Side-chain changes in a minibinder against a Legionella YrhA family protein

A tryptophan in a loop, followed by a leucine and a phenylalanine, marks the site where a 94-residue minibinder meets its target, a YrhA family protein from Legionella. All structures and shifts in binding described here come from computation, not measurement.

Target sequence: MMSIEILIDKINDELKEYETSGIPSPTDDEELVKFKKEIKEKFNYTIPLAFEKLLSYSNGVMFNGLIIWPTQKYWLFQESFAEANSNLRETFNEDYFYFGNRDEELYIYNPNTDIYQGIEYIGETAWVEFDDPEAMFEFMLNRSLEE

Starting binder: MKPYALFEKLFGGGKSKLTKEEAIEALEKAIKILEEMKDDEKFVRQFGNIVYNMILAIDLPKKLKRNHAVAMKNKNADKKIEKLKELLEEVKKQ

Predicted complex (target, then binder):
């Protein structure tokens, strides 16, 4: 299984072939500190180290159906992690923390069970569970590259 | 293939909101592109992400745009097209 860094490098290589206006930039340390503070203040939530690692390589992902939300709106992202979570906690499940989606799937953390999961938008059926957030992000990135 | 080209053409320079006229043009183009490319699953997925974000830039009530943006996650390109046509009519009414 490839690491988050290697998977992001592969995604960025494919994005270069699409000749877009750019690729997602790494989140610098100052922005990451501000982001962690914002999320703690708004949601009383400490983001997992695996998400910090992902953001340090790529501030958000938008590739082959996969969206992982960034620290702020920029590039082609019209919604930040905070905005996506505010909206989904209002309209879907108020207890979950949402990291992204792919097709009809949401990738979430359920603090009541301490489980990272892929769930379907319709029916909210869990179809995959992860022991830790790093496994979830590796799964999401791999699927976008392989499917 | 260049699934991002439409959005870059419409939003070049960091634009975060569309006027009514821009939204109509963007939706009409998105529908046409999906109709032409609907058999290319990778393109449809990539382009779906683009359209998802484009919808969020339209000046409409948050609930309405989010419902249509979420519809772009449906794997079926015909369903995406149907929902875009509905949204186009809503924008024209505004």
């Amino acid at each position: 299984m490839m690491s988050i860094e290697i998977l992001i490098d592969k995604i960025n290589d494919e994005l270069k072939e699409y000749e877009t206006s750019g690729i997602p930039s790494p989140t610098d340390d100052e922005e990451l500190v501000k982001f962690k503070k914002e999320i703690k203040e708004k949601f009383n939530y400490t983001i997992p180290l695996a998400f910090e690692k992902l953001l340090s390589y790529s501030n958000g992902v938008m590739f082959n159906g996969l969206i992982i939300w960034p620290t702020q709106k920029y590039w082609l992202f019209q919604e930040s992690f905070a905005e996506a979570n505010s909206n989904l906690r209002e309209t879907f499940n108020e207890d979950y923390f949402y990291f992204g989606n792919r097709d009809e799937e949401l990738y979430i953390y359920n603090p009541n069970t301490d489980i990272y999961q892929g769930i379907e938008y319709i029916g909210e059926t869990a179809w995959v569970e992860f022991d830790d957030p790093e496994a979830m992000f590796e799964f999401m990135l791999n699927r976008s590259l392989e499917e | 293939m260049k699934p991002y080209a439409l959005f870059e053409k419409l939003f070049g320079g960091g634009k975060s909101k569309l006027t009514k006229e821009e939204a109509i043009e963007a939706l009409e183009k998105a529908i046409k592109i999906l109709e032409e490319m609907k058999d290319d699953e990778k393109f449809v997925r990539q382009f779906g992400n683009i359209v998802y974000n484009m919808i969020l830039a339209i000046d409409l009530p948050k609930k309405l745009k989010r419902n249509h943006a979420v519809a772009m996650k449906n794997k079926n390109a015909d369903k995406k097209i149907e929902k875009l046509k509905e949204l186009l009519e809503e924008v024209k009414k505004q």

Each step alters the best design so far, and only changes predicted to improve it are kept.

Step 1 makes R66→Y in binder helix 4 and A77→V in helix 5. R66 forms a salt bridge with target E79 and touches N87, while A77 has no lasting contact. Due to the pair, the predicted interaction is reinforced, and both are kept. Y66 lies against target N87 and L88 and V77 stays clear, so ring packing is the likelier cause, though it is not isolated.

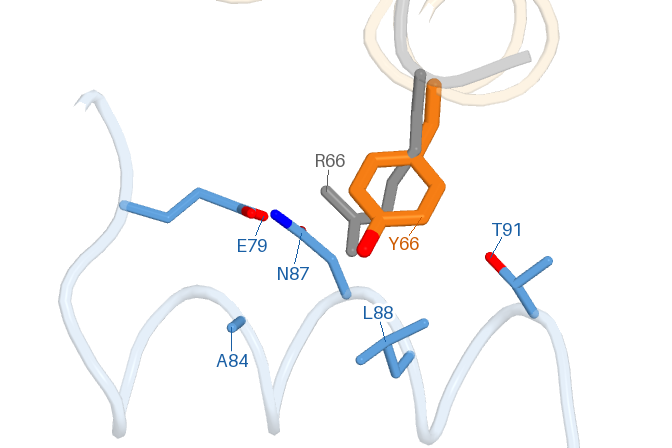
R66→Y near target E79, N87 and L88, with the old side chain gray, the new one orange and target residues blue. Throughout, dashed lines are the polar contacts of just the one model drawn; the text follows the consensus of the predictions, so the two can differ.

Step 2 makes N53→R in helix 3, where asparagine rests on target L76, F77 and Q78 and hydrogen-bonds to the Q78 backbone. Per the model, this probably lowers affinity. Arginine bonds to the target's W75 backbone and Q78 side chain but leaves L76 and F77, suggesting it is too long to sit snugly.

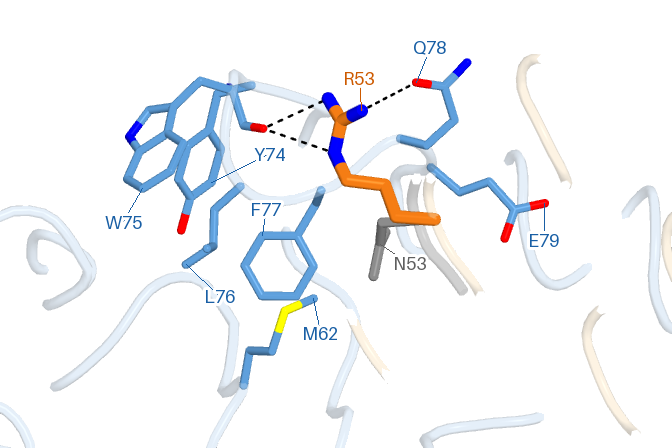
N53→R beside target W75, L76, F77 and Q78.

Step 3 makes K42→G in helix 3, replacing a lysine that pairs with target E14 and touches N64. Put simply, the binder is expected to stick less tightly. Glycine only grazes N64, and the cost probably reflects the missing salt bridge or a floppier helix.

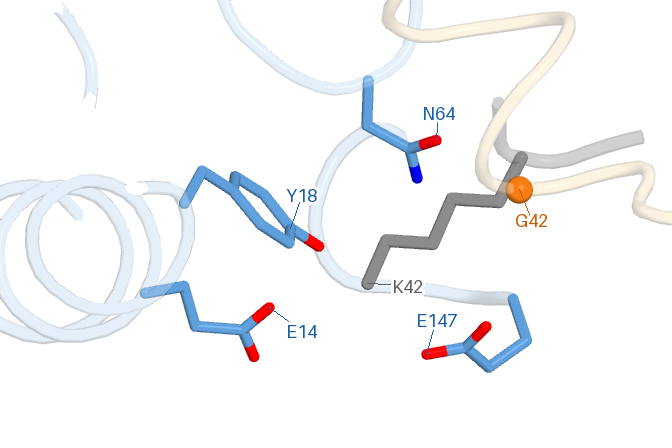
K42→G near target E14 and N64.

Step 4 makes R45→Q and I50→M in helix 3. R45 touches target N64 and R102 and forms a salt bridge with D103, while I50 rests on target L76. Predicted affinity is greatly diminished versus the best design so far. Q45 merely brushes target N64 and G65, and M50 hardly reaches L76, so lost charge pairing and looser packing may both contribute.

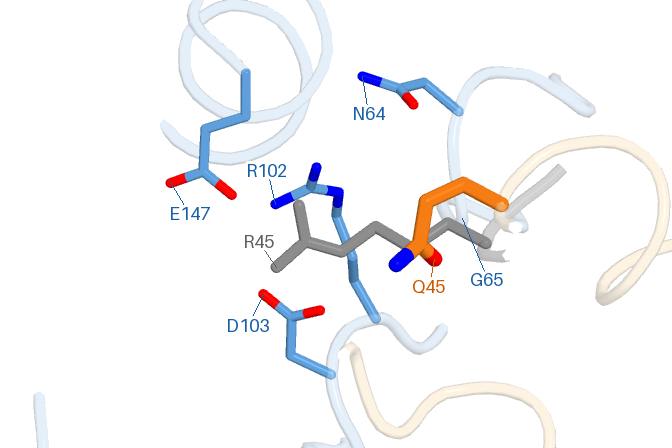
R45→Q near target N64, R102 and D103.

Step 5 makes K2→N near the binder's N-terminus and Q46→E in helix 3. K2 has no stable contact at this stage, and Q46 leans on target Y18. With these changes, the modelled interaction is essentially undisturbed, and neither is kept. Both new residues hydrogen-bond to Y18, but binder K42 loses its salt bridge to target E14, which may cancel the gain.

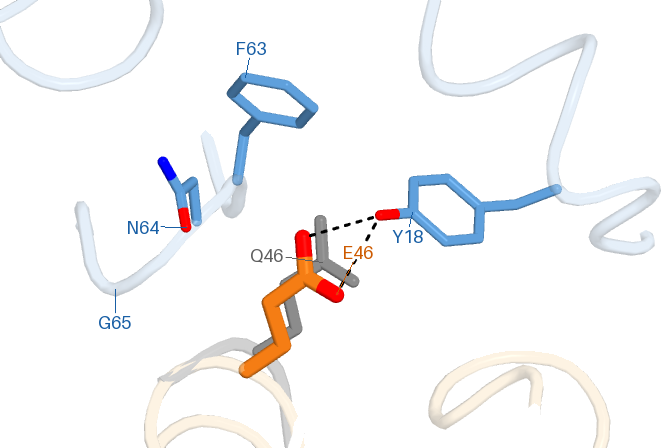
Q46→E beside target Y18 and N64.

Step 6 makes R45→Y and N49→D in helix 3. R45 pairs with target D103, while N49 nestles against target M62, G65 and I67 and bonds to the L66 backbone. Per the model, the pair probably lowers affinity. Y45 hydrogen-bonds to target R102 and D103 without a salt bridge, and D49 leaves I67 and bonds to the G65 backbone instead. Either the lost charge pair or an acid among nonpolar side chains could be responsible.

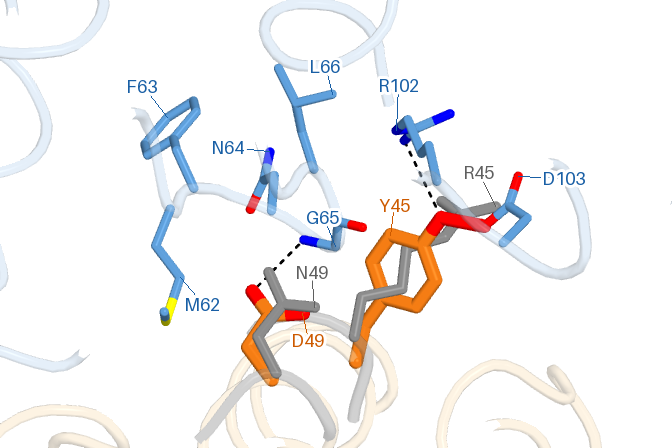
R45→Y and N49→D among target M62, G65, L66, R102 and D103.

Step 7 makes F7→M and E8→L in helix 1. F7 currently has no persistent contact, while E8 touches target T20 and hydrogen-bonds to S21. In short, the binder is predicted to stick much as before, and the pair is dropped. M7 reaches target L76 as L8 disengages, plausibly an even trade.

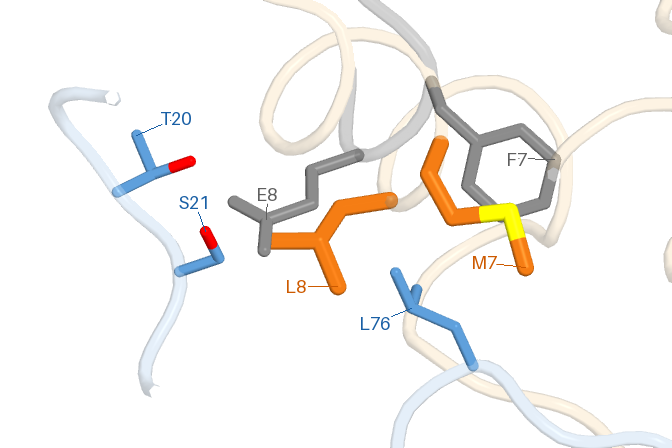
F7→M and E8→L near target T20, S21 and L76.

Step 8 makes Q46→Y at the glutamine that leans on target Y18. Computed affinity is diminished relative to the best design so far. Tyrosine also rests on Y18, so the contacts do not explain the decline.

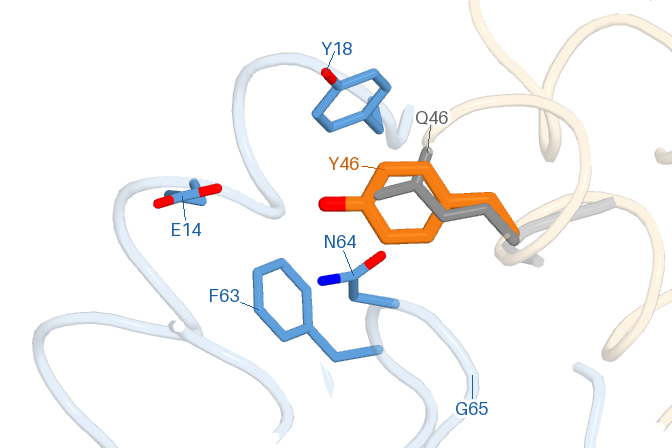
Q46→Y near target E14, Y18 and N64.

Step 9 makes S16→K in a binder loop and Y52→R in helix 3. S16 skims target Q78, and Y52 covers target I67. Due to these changes, the predicted interaction is undermined. K16 finds no partner, R52 trades I67 for a salt bridge with target E79, and binder N49 and N53 lose their bonds to the target backbone. The new charge pair may not repay those losses.

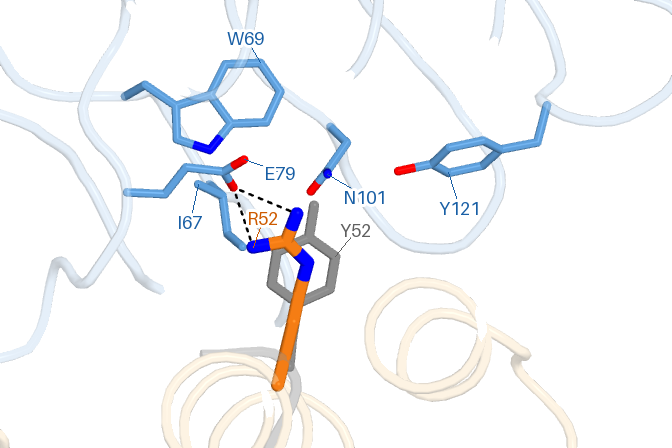
Y52→R near target I67 and E79.

Step 10 makes L56→W in helix 3, where leucine lies against target Q78 and E79. According to the model, this probably reduces affinity. Tryptophan hydrogen-bonds to E79 and reaches target N87 but leaves Q78, while binder Y66 exchanges N87 for target T91. The larger ring may crowd its neighbour.

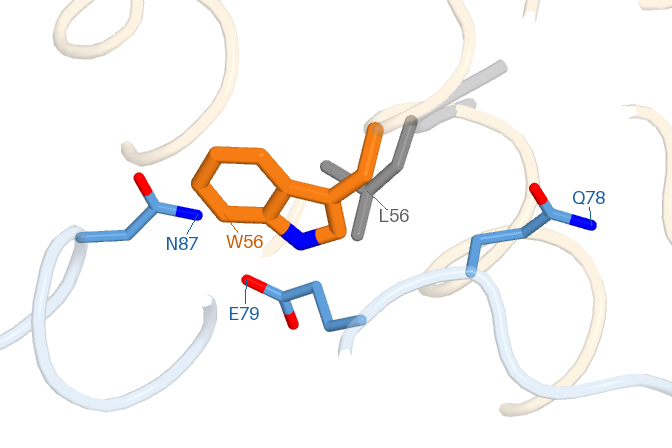
L56→W beside target Q78, E79 and N87.

Step 11 makes N53→Q and, in a binder loop, K75→R. N53 sits on target L76 to Q78, while K75 touches target D103 and bonds through its backbone to E104. Put simply, the binder is expected to stick more tightly, and both changes are kept. Q53 preserves the bond to the Q78 backbone and reaches target M62, and R75 adds salt bridges with target E104 and E105 despite nearby R143. Either could supply the gain.

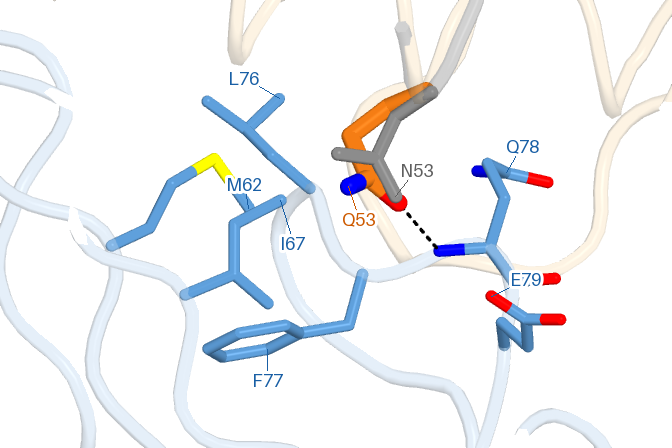
N53→Q near target M62, L76 and Q78.

Step 12 makes R75→E, replacing the arginine now paired with target E104 and E105. Predicted affinity falls below that of the best design so far. The salt bridges vanish and glutamate sits close to target D103, so this acidic loop probably repels it.

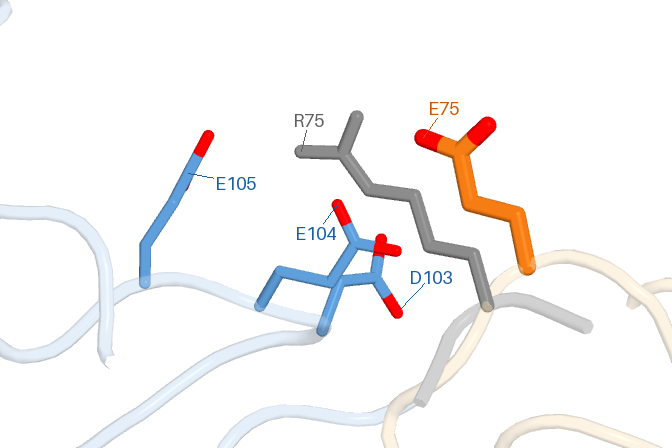
R75→E beside target D103, E104 and E105.

Step 13 makes R45→Q and N49→L, at the residues bonded to target D103 and the L66 backbone, respectively. Owing to the pair, the modelled interaction is weakened. Q45 only grazes target N64, and L49 fits against target M62, F63, G65 and I67 without the hydrogen bond. Nonpolar packing apparently does not replace the two polar links, though their shares are unresolved.

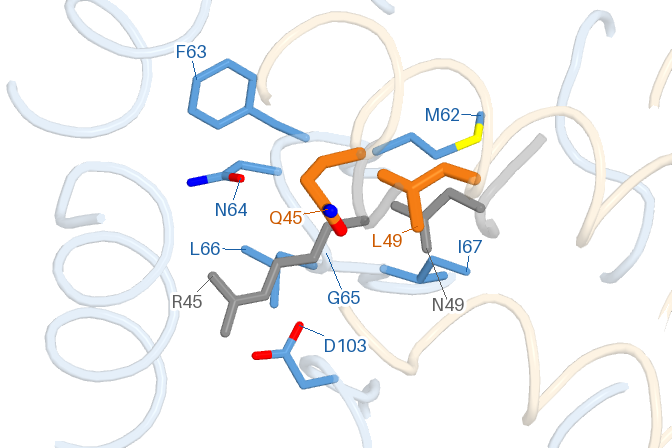
R45→Q and N49→L among target M62, F63, N64, I67 and D103.

Step 14 makes F11→A in helix 1 and Y66→N. F11 contacts target L76 and Q78, and Y66 now spans target E79, N87 and L88. Per the model, these changes probably lower affinity. A11 offers only a backbone hydrogen bond to Q78, and N66 scarcely reaches N87, suggesting that one or both side chains are too small.

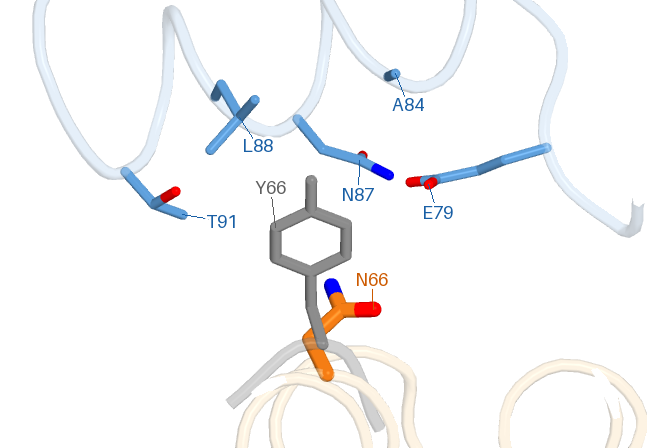
Y66→N near target E79, N87 and L88.

Step 15 makes F11→I, again replacing the ring on target L76 and Q78. In plain terms, the binder is predicted to stick more tightly, and the change is kept. Isoleucine holds on to L76 while its backbone bonds to Q78. It seems small enough to allow the bond seen with alanine, yet large enough to retain nonpolar contact.

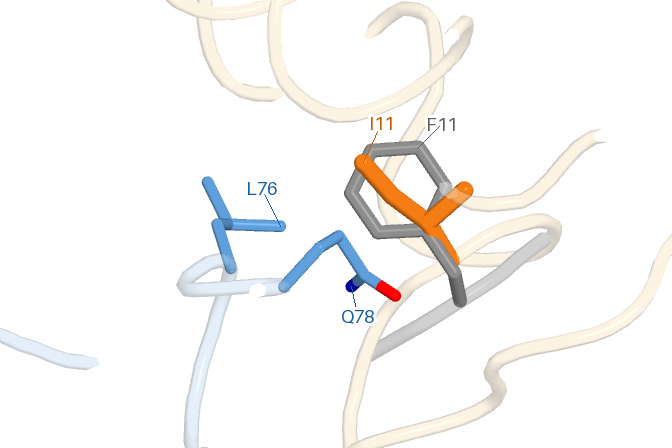
F11→I beside target L76 and Q78.

Step 16 makes S16→D, where serine lightly touches target K73 and Q78. Computed affinity is diminished versus the best design so far. Aspartate gains a salt bridge with target K73, but binder K2, Y4 and Q46 lose contact with target E19, T20 and N64, respectively. The new pair may pull the binder slightly out of place.

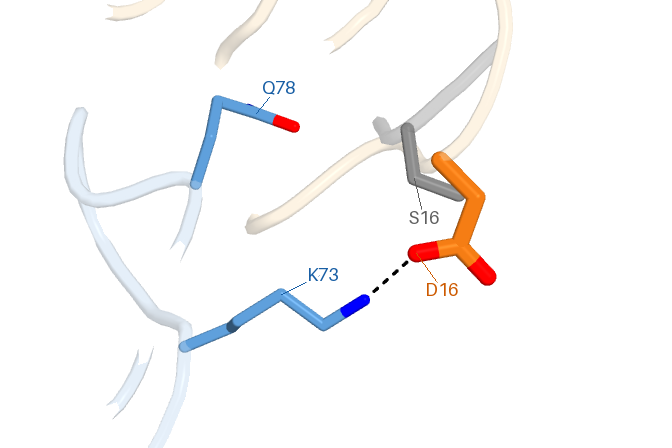
S16→D near target K73 and Q78.

The best design overall comes from step 15. It carries F11→I, N53→Q, R66→Y, K75→R and A77→V, and is predicted to bind far better than the start, with a confidently modelled interface.

Final binder: MKPYALFEKLIGGGKSKLTKEEAIEALEKAIKILEEMKDDEKFVRQFGNIVYQMILAIDLPKKLKYNHAVAMKNRNVDKKIEKLKELLEEVKKQ

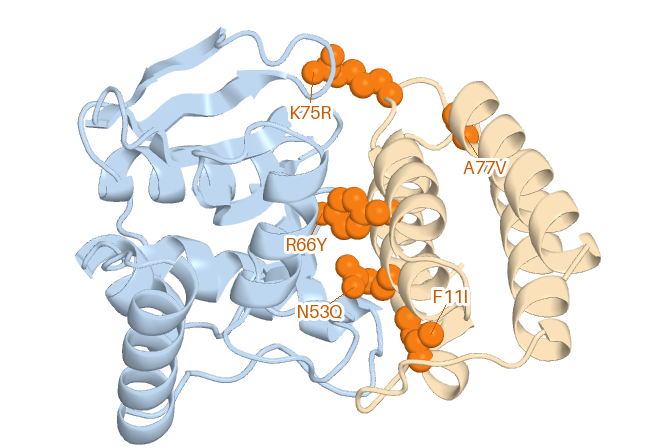
The final complex, with the target pale blue, the binder pale orange and side chains that differ from the start as orange spheres.

The predictions favor a binder that meets this target's acidic residues with positive side chains at 42, 45 and 75, facing target E14, D103 and the E104 and E105 pair, respectively. Along helix 3 they favor amides, with Q46 on target Y18 and N49 and Q53 bonding to the target backbone. Packing comes from binder Y4 and I11 on target L76, Y52 on target I67, L56 on target Q78 and E79, and Y66 on target N87 and L88. The preferences at 45, 49, 52 and 66, and for glutamine at 53, rest on paired changes, and Y4 is never varied. The predictions disfavor acids at binder positions 16 and 75, glycine at 42, and bulky replacements such as tyrosine at 46, arginine at 53 or tryptophan at 56. A new salt bridge appears to be a poor bargain when it costs established packing or bonds to the target backbone.